Biochemist: What surface does this nanobody cover on its target, an HPt domain-containing protein from unclassified Candidatus Dadabacteria?

The target sequence is: MPEKRYTKEVVYVDPDFMDLIPFFLESRHNDILNIRECIKRVDLKEAQRLGHGMKGAGGGYGFQEISRIGKGIEEAAKAGNTALIEEALGMLDEYLSVVEVVPGKSEMLD

The starting nanobody is: EVQLVESGGGLVQAGGSLRLSCVASGIGASLENMAWYRQPPGNERDWVATIYRDKTRYADSVKGRFTVSRDNAKNTLYLQMNSLEPEDTATYYCWDVDRNIWGQGTLVTVSS

Folding the sequences together gives this model.
């Protein structure tokens, strides 16, 4: 196998929100599909908007890597660089396929 | 097509309270999975609170002071902010998590 960008990715999520996570991740898969459509139509402003929106994934949901990829998509779309957008989408797809979500951090709550 | 519009921001004295609104419009609008974020001046957007169905979660910095609620009849999400502090100064945004749609924001300024 060629080297993987992501081999073991663990995200700790508040146990009260574990049932949300499958829907949250599915919505991020939909973002991939939507951004690919944006590239096909050369609607890079919409691709930029969708990338910008994914930055919310880190703070509230613990998915810092999704936020980082979203920022990359936003910047690539702003620069008109569809090749970099496609590369970032591949990174996101790979990340979503390997990420492991674990309930945790309840002991660290105030 | 769904749109989100925040309102209710303004200038408030430390220790005061403010209620923000986020009105969702458009066919298919749903408030089941929503979040509040804020962007302090010169900083990145920070998570404040999440509501998913009847469950809520809050950032540590706002627990006990902020409450998320919604009124489905009005398609409106609320953020009740009590005991406001100067560090709560920010532009507040609502986010439709499933549709990846953000509102335009409403500015809250907390003075000492």
């Amino acid at each position: 196998m060629p080297e993987k960008r992501y081999t073991k990715e663990v995200v700790y999520v508040d146990p009260d929100f574990m049932d949300l996570i499958p829907f949250f991740l599915e919505s991020r898969h939909n973002d991939i599909l939507n951004i690919r459509e944006c590239i096909k139509r050369v609607d890079l402003k919409e691709a930029q908007r969708l990338g910008h929106g994914m930055k919310g994934a880190g703070g509230g949901y613990g998915f810092q890597e999704i936020s980082r990829i979203g920022k990359g998509i936003e910047e690539a779309a702003k620069a008109g660089n569809t090749a970099l957008i496609e590369e970032a989408l591949g990174m996101l797809d790979e990340y979503l396929s390997v990420v492991e979500v674990v309930p945790g951090k309840s002991e660290m709550l105030d | 097509e769904v749109q989100l519009v925040e309102s209710g921001g303004g200038l408030v004295q430390a220790g005061g309270s403010l209620r923000l609104s986020c009105v969702a419009s458009g066919i298919g609008a749903s408030l089941e999975n929503m979040a509040w974020y804020r962007q302090p001046p010169g900083n990145e957007r920070d998570w404040v609170a999440t509501i998913y169905r009847d469950k809520t979660r809050y950032a540590d910095s706002v627990k006990g002071r902020f409450t998320v609620s919604r009124d489905n009849a009005k398609n409106t999400l609320y953020l009740q902010m009590n005991s406001l502090e100067p560090e709560d100064t920010a532009t507040y945004y609502c986010w439709d998590v499933d549709r990846n749609i953000w509102g335009q924001g409403t500015l809250v300024t907390v003075s000492s």

Structural biologist: A largely helical face and a glycine-rich loop. All structures and outcomes here are computed predictions, with nothing measured in an assay. Numbering runs sequentially along each chain, without an antibody scheme.

The binder's framework residues Tyr37, Trp47 and Trp102 lie over the target's Gly53, Gly56, Gly59 and Gly60, where the absence of side chains lets rings approach the backbone. CDR2 meets target Phe17, Leu20 and Tyr61, while CDR3 reaches target Phe24, Ser27, Asp31 and Leu50.

Biochemist: Taking that design as the parent, our running best, what does N100S in CDR3 do?

Structural biologist: It underperforms badly in silico. The binder's Asn100 hydrogen-bonds to target Asp31 and the backbone of target Leu50, and with serine there is no reliable model of the complex. Serine may be too short to bridge those partners.

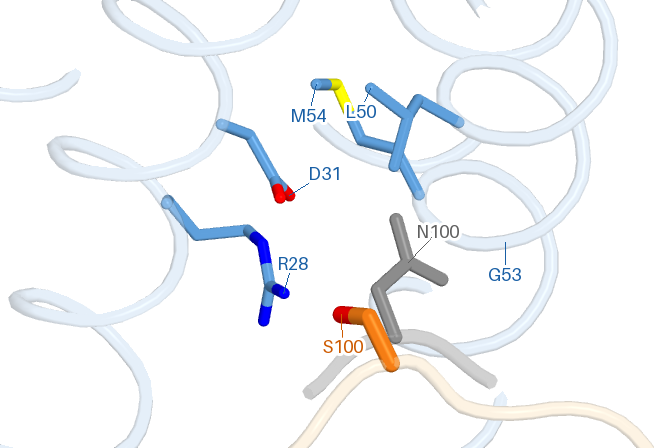
N100S near target Asp31 and Leu50, with the old side chain gray, the new one orange and target residues blue. Only one of the repeated predictions is pictured each time, with dashes for its possible hydrogen bonds; some don't hold up in repeat predictions, and the text doesn't count them.

Biochemist: And I101L, next door?

Structural biologist: The mutant is level with the parent in silico. Either side chain only grazes target Arg49, so moving the branch probably matters little. Ile101 stays.

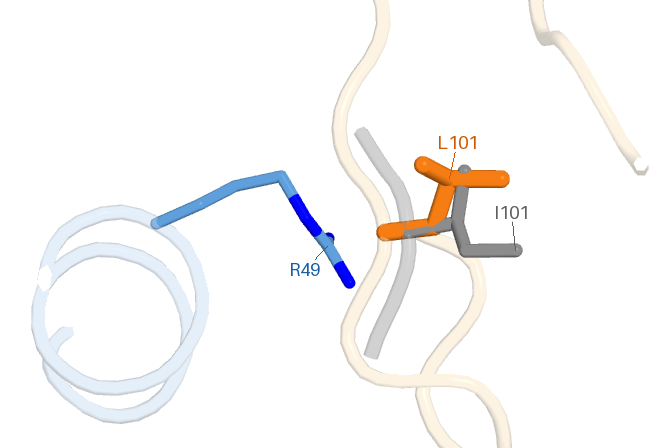
I101L beside target Arg49.

Biochemist: What about T50A in CDR2?

Structural biologist: It underperforms by a wide computed margin. The binder's Thr50 rests against target Tyr61 and hydrogen-bonds to it. Alanine has less bulk and no hydroxyl, and either loss could explain why the mutant cannot be placed with confidence.

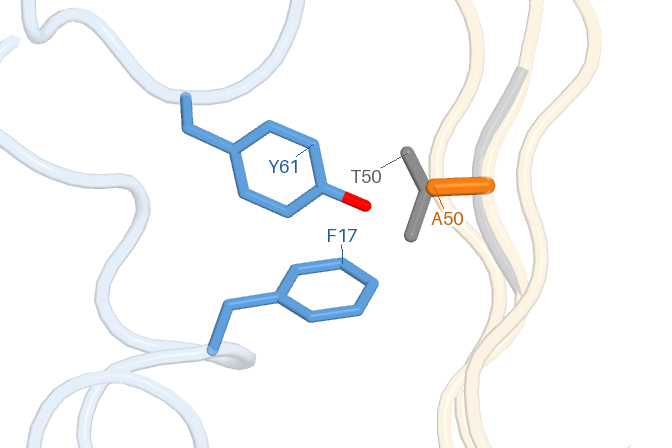
T50A laid onto the parent's pose, with target Phe17 and Tyr61.

Biochemist: How do N33Q, Y52D, R53Q and D98N fare together, across all three CDRs?

Structural biologist: They heavily underperform in silico, leaving the pose uncertain. In the parent, Tyr52 lies against target Phe17, Asp19 and Leu20, Asp98 hydrogen-bonds to target Ser27, and Asn33 and Arg53 make only glancing contact. Replacing a ring with a negative charge beside target Asp19 looks unfavorable, but I can't separate the four effects.

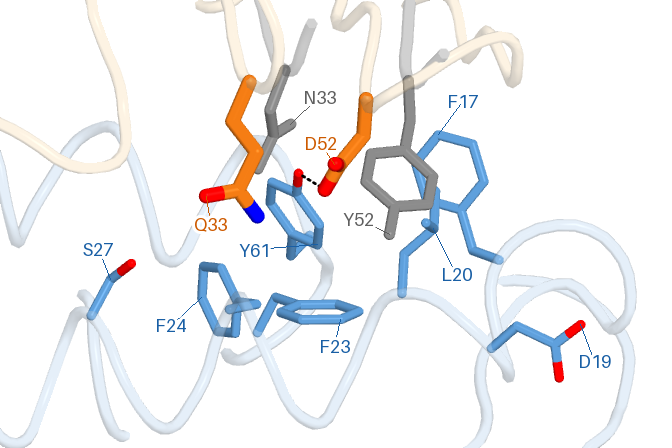
Y52D and N33Q among target Phe17, Asp19, Leu20 and Tyr61.

Biochemist: And Y52F and R57N in CDR2, with V97M and N100D in CDR3?

Structural biologist: This mutant also greatly underperforms in silico, with no dependable pose. The parent's Arg57 contacts target Phe17 and the Gly60 backbone, and its Val97 sits against target Phe24 and Tyr61. Phenylalanine keeps the ring at 52, but the other substitutions shorten 57, lengthen 97 and put an acid near target Asp31. Any could contribute.

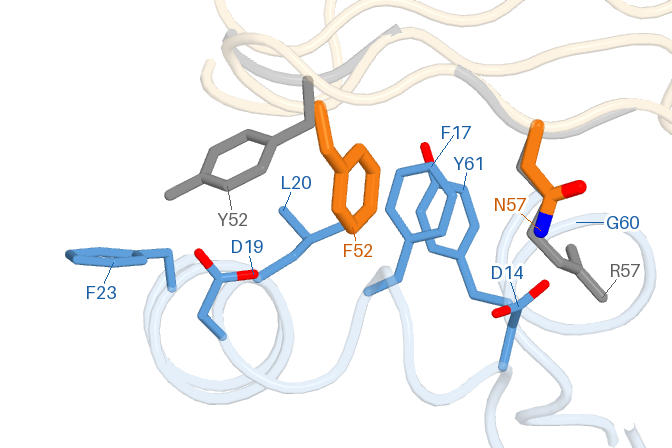
Y52F and R57N laid onto the parent's pose, with target Phe17, Asp19, Leu20 and Gly60.

Biochemist: What does T50I do alone?

Structural biologist: In silico it underperforms severely. Isoleucine is branched like threonine but cannot make its hydrogen bond to target Tyr61, which may matter in this parent. No trustworthy pose emerges to show new contacts.

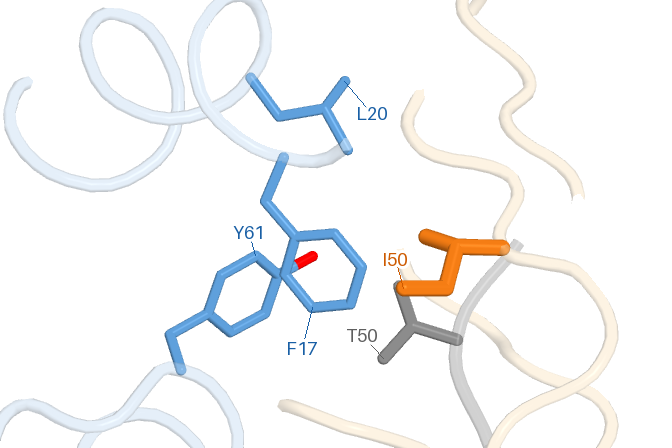
T50I near target Phe17, Leu20 and Tyr61.

Biochemist: And Y52W, in the same loop?

Structural biologist: It outperforms the parent in silico. Tyrosine packs against target Phe17, Asp19 and Leu20, whereas tryptophan covers Asp19, Leu20 and Phe23. The larger ring plausibly suits this mostly hydrophobic patch better. The Y52W mutant becomes the parent.

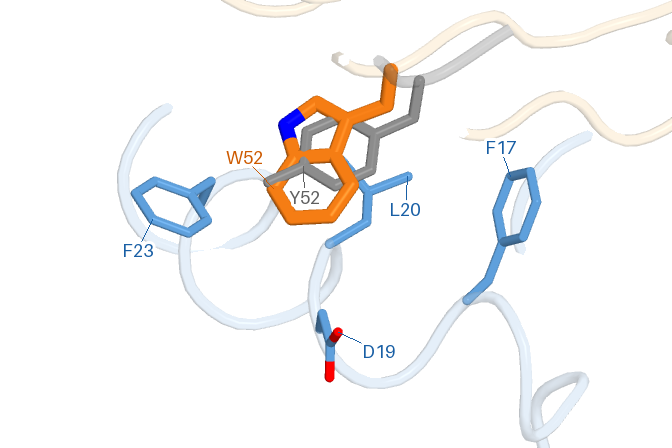
Y52W with target Phe17, Asp19, Leu20 and Phe23.

Biochemist: On that parent, what happens with N100L?

Structural biologist: It markedly underperforms in silico. Leucine keeps the packing against target Asp31, Leu50 and Gly53 and adds Met54, but gives up asparagine's side-chain hydrogen bonds. Elsewhere, target Tyr61 hydrogen-bonds to binder Asn33 instead of Thr50 and loses touch with binder Trp95. I infer that extra packing cannot replace the amide's polar contacts.

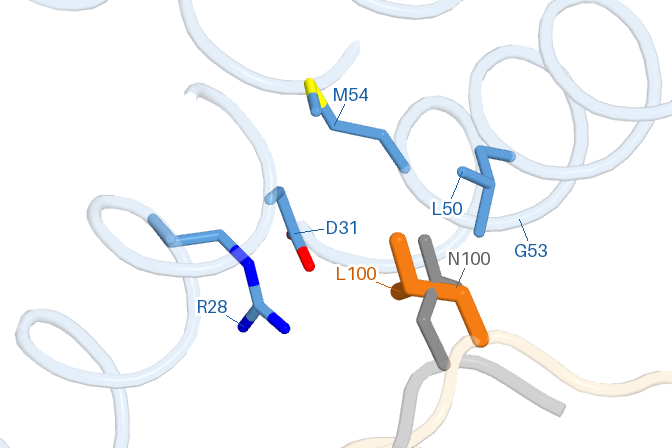
N100L among target Asp31, Leu50, Gly53 and Met54.

Biochemist: And N100S, now with Trp52 present?

Structural biologist: Again it underperforms badly in silico, though this time the contacts can be read. Serine still hydrogen-bonds to target Asp31 but loses Arg49, Leu50 and Gly53, and contacts around target Tyr61 rearrange. A bond to Asp31 alone appears insufficient.

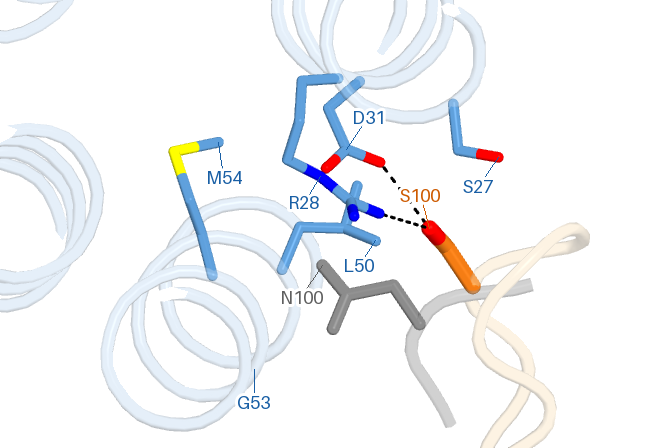
N100S with target Arg28, Asp31 and Leu50.

Biochemist: How about N100I?

Structural biologist: The predictions have it far underperforming the parent, with no settled placement. Isoleucine's side chain offers no hydrogen bond to target Asp31 or the Leu50 backbone, so it probably shares leucine's problem.

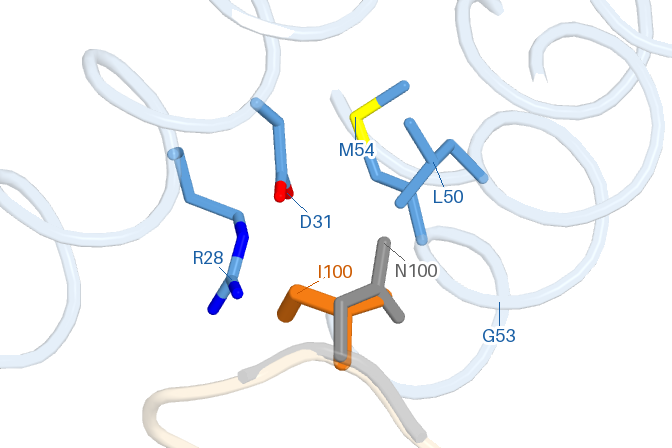
N100I laid onto the parent's pose, near target Asp31 and Leu50.

Biochemist: What of V97M by itself, in CDR3?

Structural biologist: It underperforms sharply in silico. The binder's Val97 nestles against target Phe24 and Tyr61 while its backbone hydrogen-bonds to target Arg28. Methionine may be too long for that space, although without a credible pose that remains an inference.

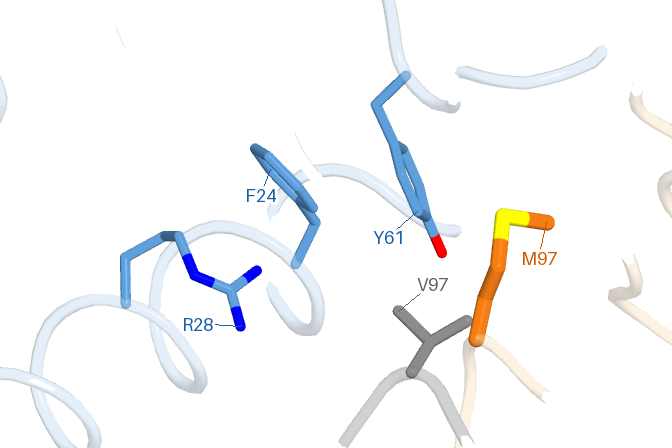
V97M beside target Phe24, Arg28 and Tyr61.

Biochemist: And T50I and R53L in CDR2, with V97A and D98R in CDR3?

Structural biologist: Together they outperform the parent in silico, and all four are carried forward. Binder Ile50 loses the hydrogen bond to target Tyr61 but packs against Phe17, Gly60 and Tyr61. The binder's Asn33 now hydrogen-bonds to that tyrosine and leans on it and on target Leu20. Ala97 keeps valine's contacts, Arg98 bonds to target Ser27 through its own backbone, and Leu53 lacks even arginine's light touch on target Phe23.

T50I alone does poorly in the starting design, so context evidently matters. Perhaps Asn33 takes over threonine's polar role here, but no single substitution can be credited.

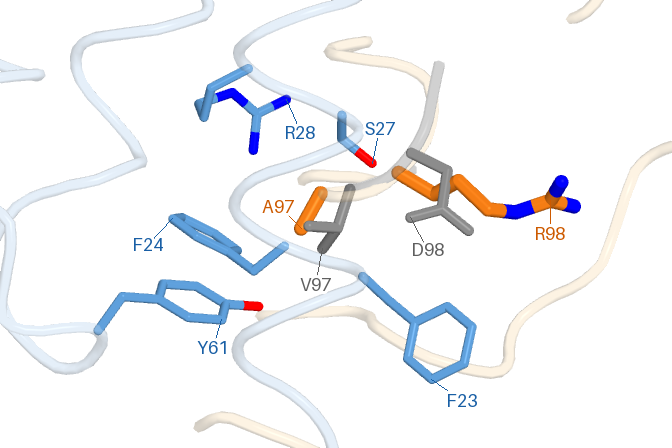
V97A and D98R with target Phe24, Ser27, Arg28 and Tyr61.

Biochemist: From this parent, what does N100W do?

Structural biologist: It underperforms drastically in silico. The parent's Asn100 now hydrogen-bonds to the backbone of target Met54 as well as to Leu50 and Asp31. Tryptophan is probably too bulky for that niche, and the mutant has no convincing pose.

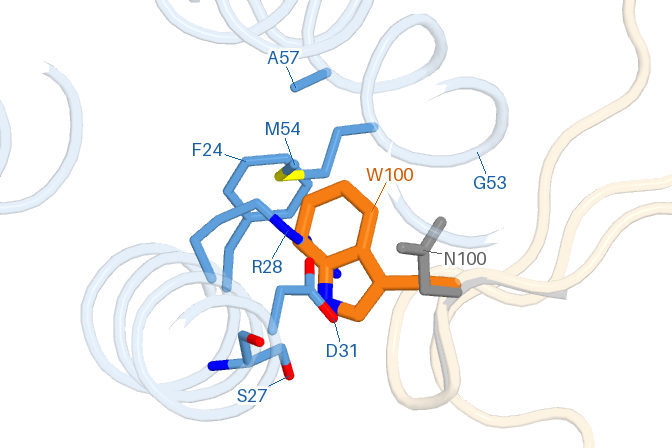
N100W laid onto the parent's pose, among target Arg28, Asp31, Gly53 and Met54.

Biochemist: And I101L in this background?

Structural biologist: Its computed performance is essentially unchanged. As before, both isomers merely brush target Arg49, and the parent is retained.

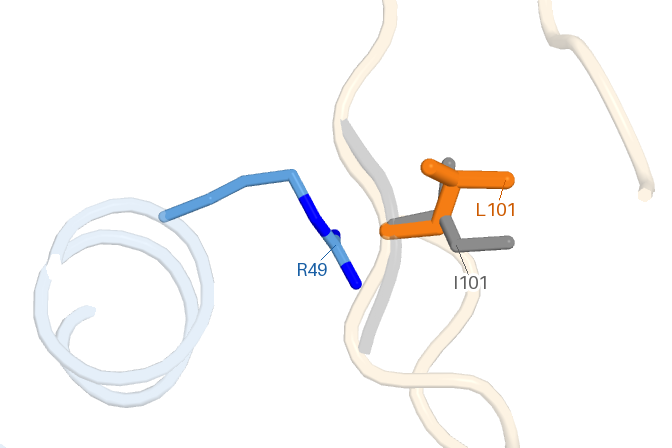
I101L next to target Arg49.

Biochemist: What about a polar residue there, I101T?

Structural biologist: That too roughly ties with the parent in silico. Threonine has the same marginal contact with target Arg49, suggesting a tolerant position at the rim. Ile101 remains.

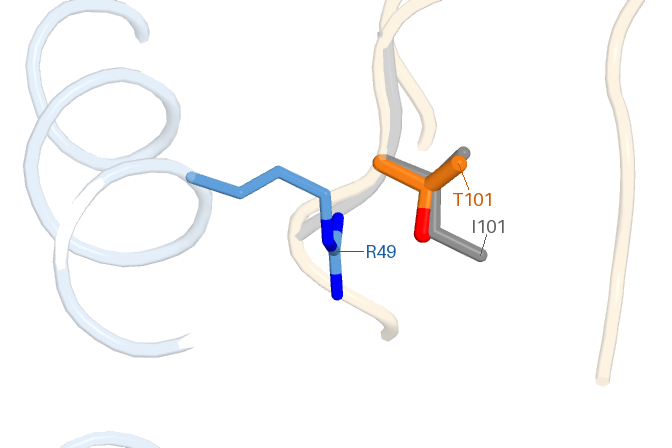
I101T next to target Arg49.

Biochemist: How does the combination of N33G, I50L, R98E and N100L fare?

Structural biologist: It greatly underperforms in silico, and the binder sits differently. Its Gly33 loses target Leu20 and Tyr61, Leu50 moves to target Phe23, and Leu100 lands on target Phe17, Gly60 and Tyr61, the patch that Ile50 covers in the parent. Binder Glu98 hydrogen-bonds to target Ser27 and forms a salt bridge with Arg28, but these apparently cannot make up for the lost arrangement.

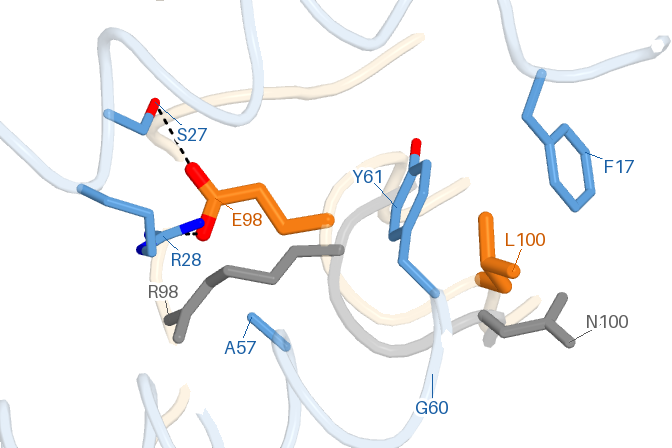
N100L and R98E, with the parent laid onto the new pose, near target Phe17, Ser27, Arg28 and Tyr61.

Biochemist: And A35Q in CDR1?

Structural biologist: The mutant underperforms by a large margin in silico. Glutamine keeps alanine's packing against target Tyr61 and adds a hydrogen bond to it, and binder Arg45 gains one to target His52. However, binder Asn33, Ile50 and Trp95 lose their packing against target Tyr61, Gly60 and Phe24, respectively. The longer side chain probably crowds its neighbors.

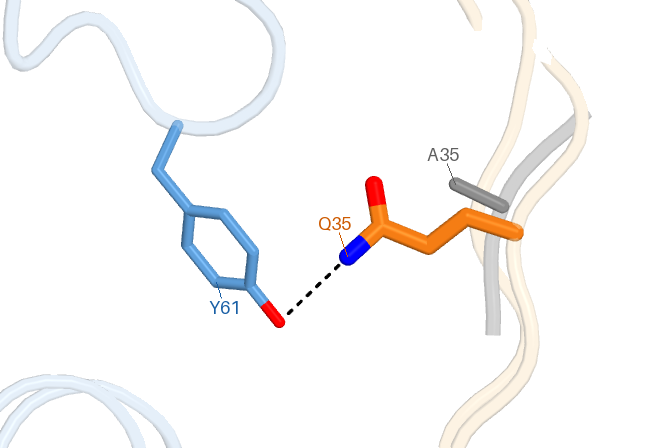
A35Q beside target Tyr61.

Biochemist: What does K55N do in CDR2?

Structural biologist: In silico it heavily underperforms the parent. The binder's Lys55 lies along target Asp16 and Phe17 and hydrogen-bonds to the Asp16 backbone, whereas asparagine makes no lasting contact. The binder shifts, losing even distant hydrogen bonds from Trp95 to target Gly53 and from Asn100 to target Arg49. Lysine's reach may hold this edge in place.

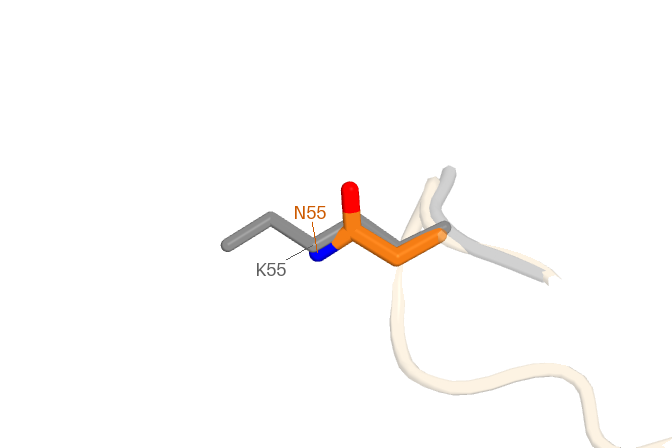
K55N, with the parent laid onto the new pose and no target residue near enough to draw.

Biochemist: Which design comes out best overall?

Structural biologist: The one carrying T50I, Y52W, R53L, V97A and D98R. It far outperforms the starting nanobody in silico, and its interface is predicted with confidence.

Its sequence is: EVQLVESGGGLVQAGGSLRLSCVASGIGASLENMAWYRQPPGNERDWVAIIWLDKTRYADSVKGRFTVSRDNAKNTLYLQMNSLEPEDTATYYCWDARRNIWGQGTLVTVSS

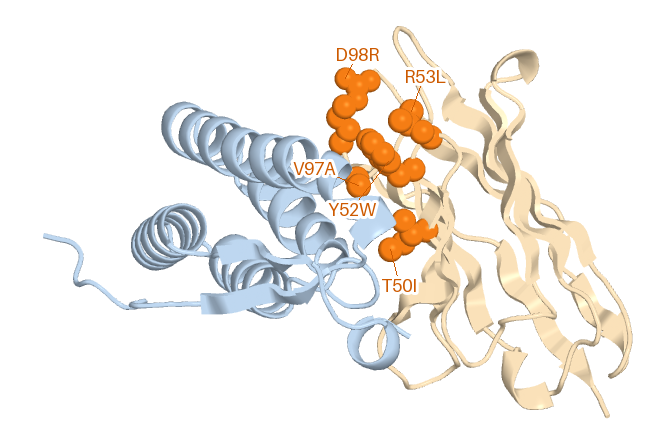
The whole final complex, with the target pale blue, the binder pale orange and side chains that differ from the start as orange spheres.

Biochemist: So what does this target want from a binder?

Structural biologist: The predictions favor asparagine at binder position 100, where a compact amide links target Asp31 to nearby helix backbone. They favor a large aromatic, tryptophan, at 52 over target Asp19 and Leu20, and a long lysine at 55 to reach target Asp16. Around target Tyr61 they favor a close fit: alanine at 35, alanine or valine at 97, and a hydrogen-bond partner, either binder Thr50 or Asn33. Isoleucine at 50 is favored only alongside its accompanying substitutions.

The binder's Tyr37, Trp47, Trp95 and Trp102 cover the target's glycines in the model, and its Arg57 pairs with target Asp14, though no mutant isolates their contributions. Position 101 tolerates leucine or threonine. The predictions argue against replacing Asn100, shortening Lys55, trimming Thr50 to alanine, or putting long side chains at 35 or 97, even when one brings a new hydrogen bond.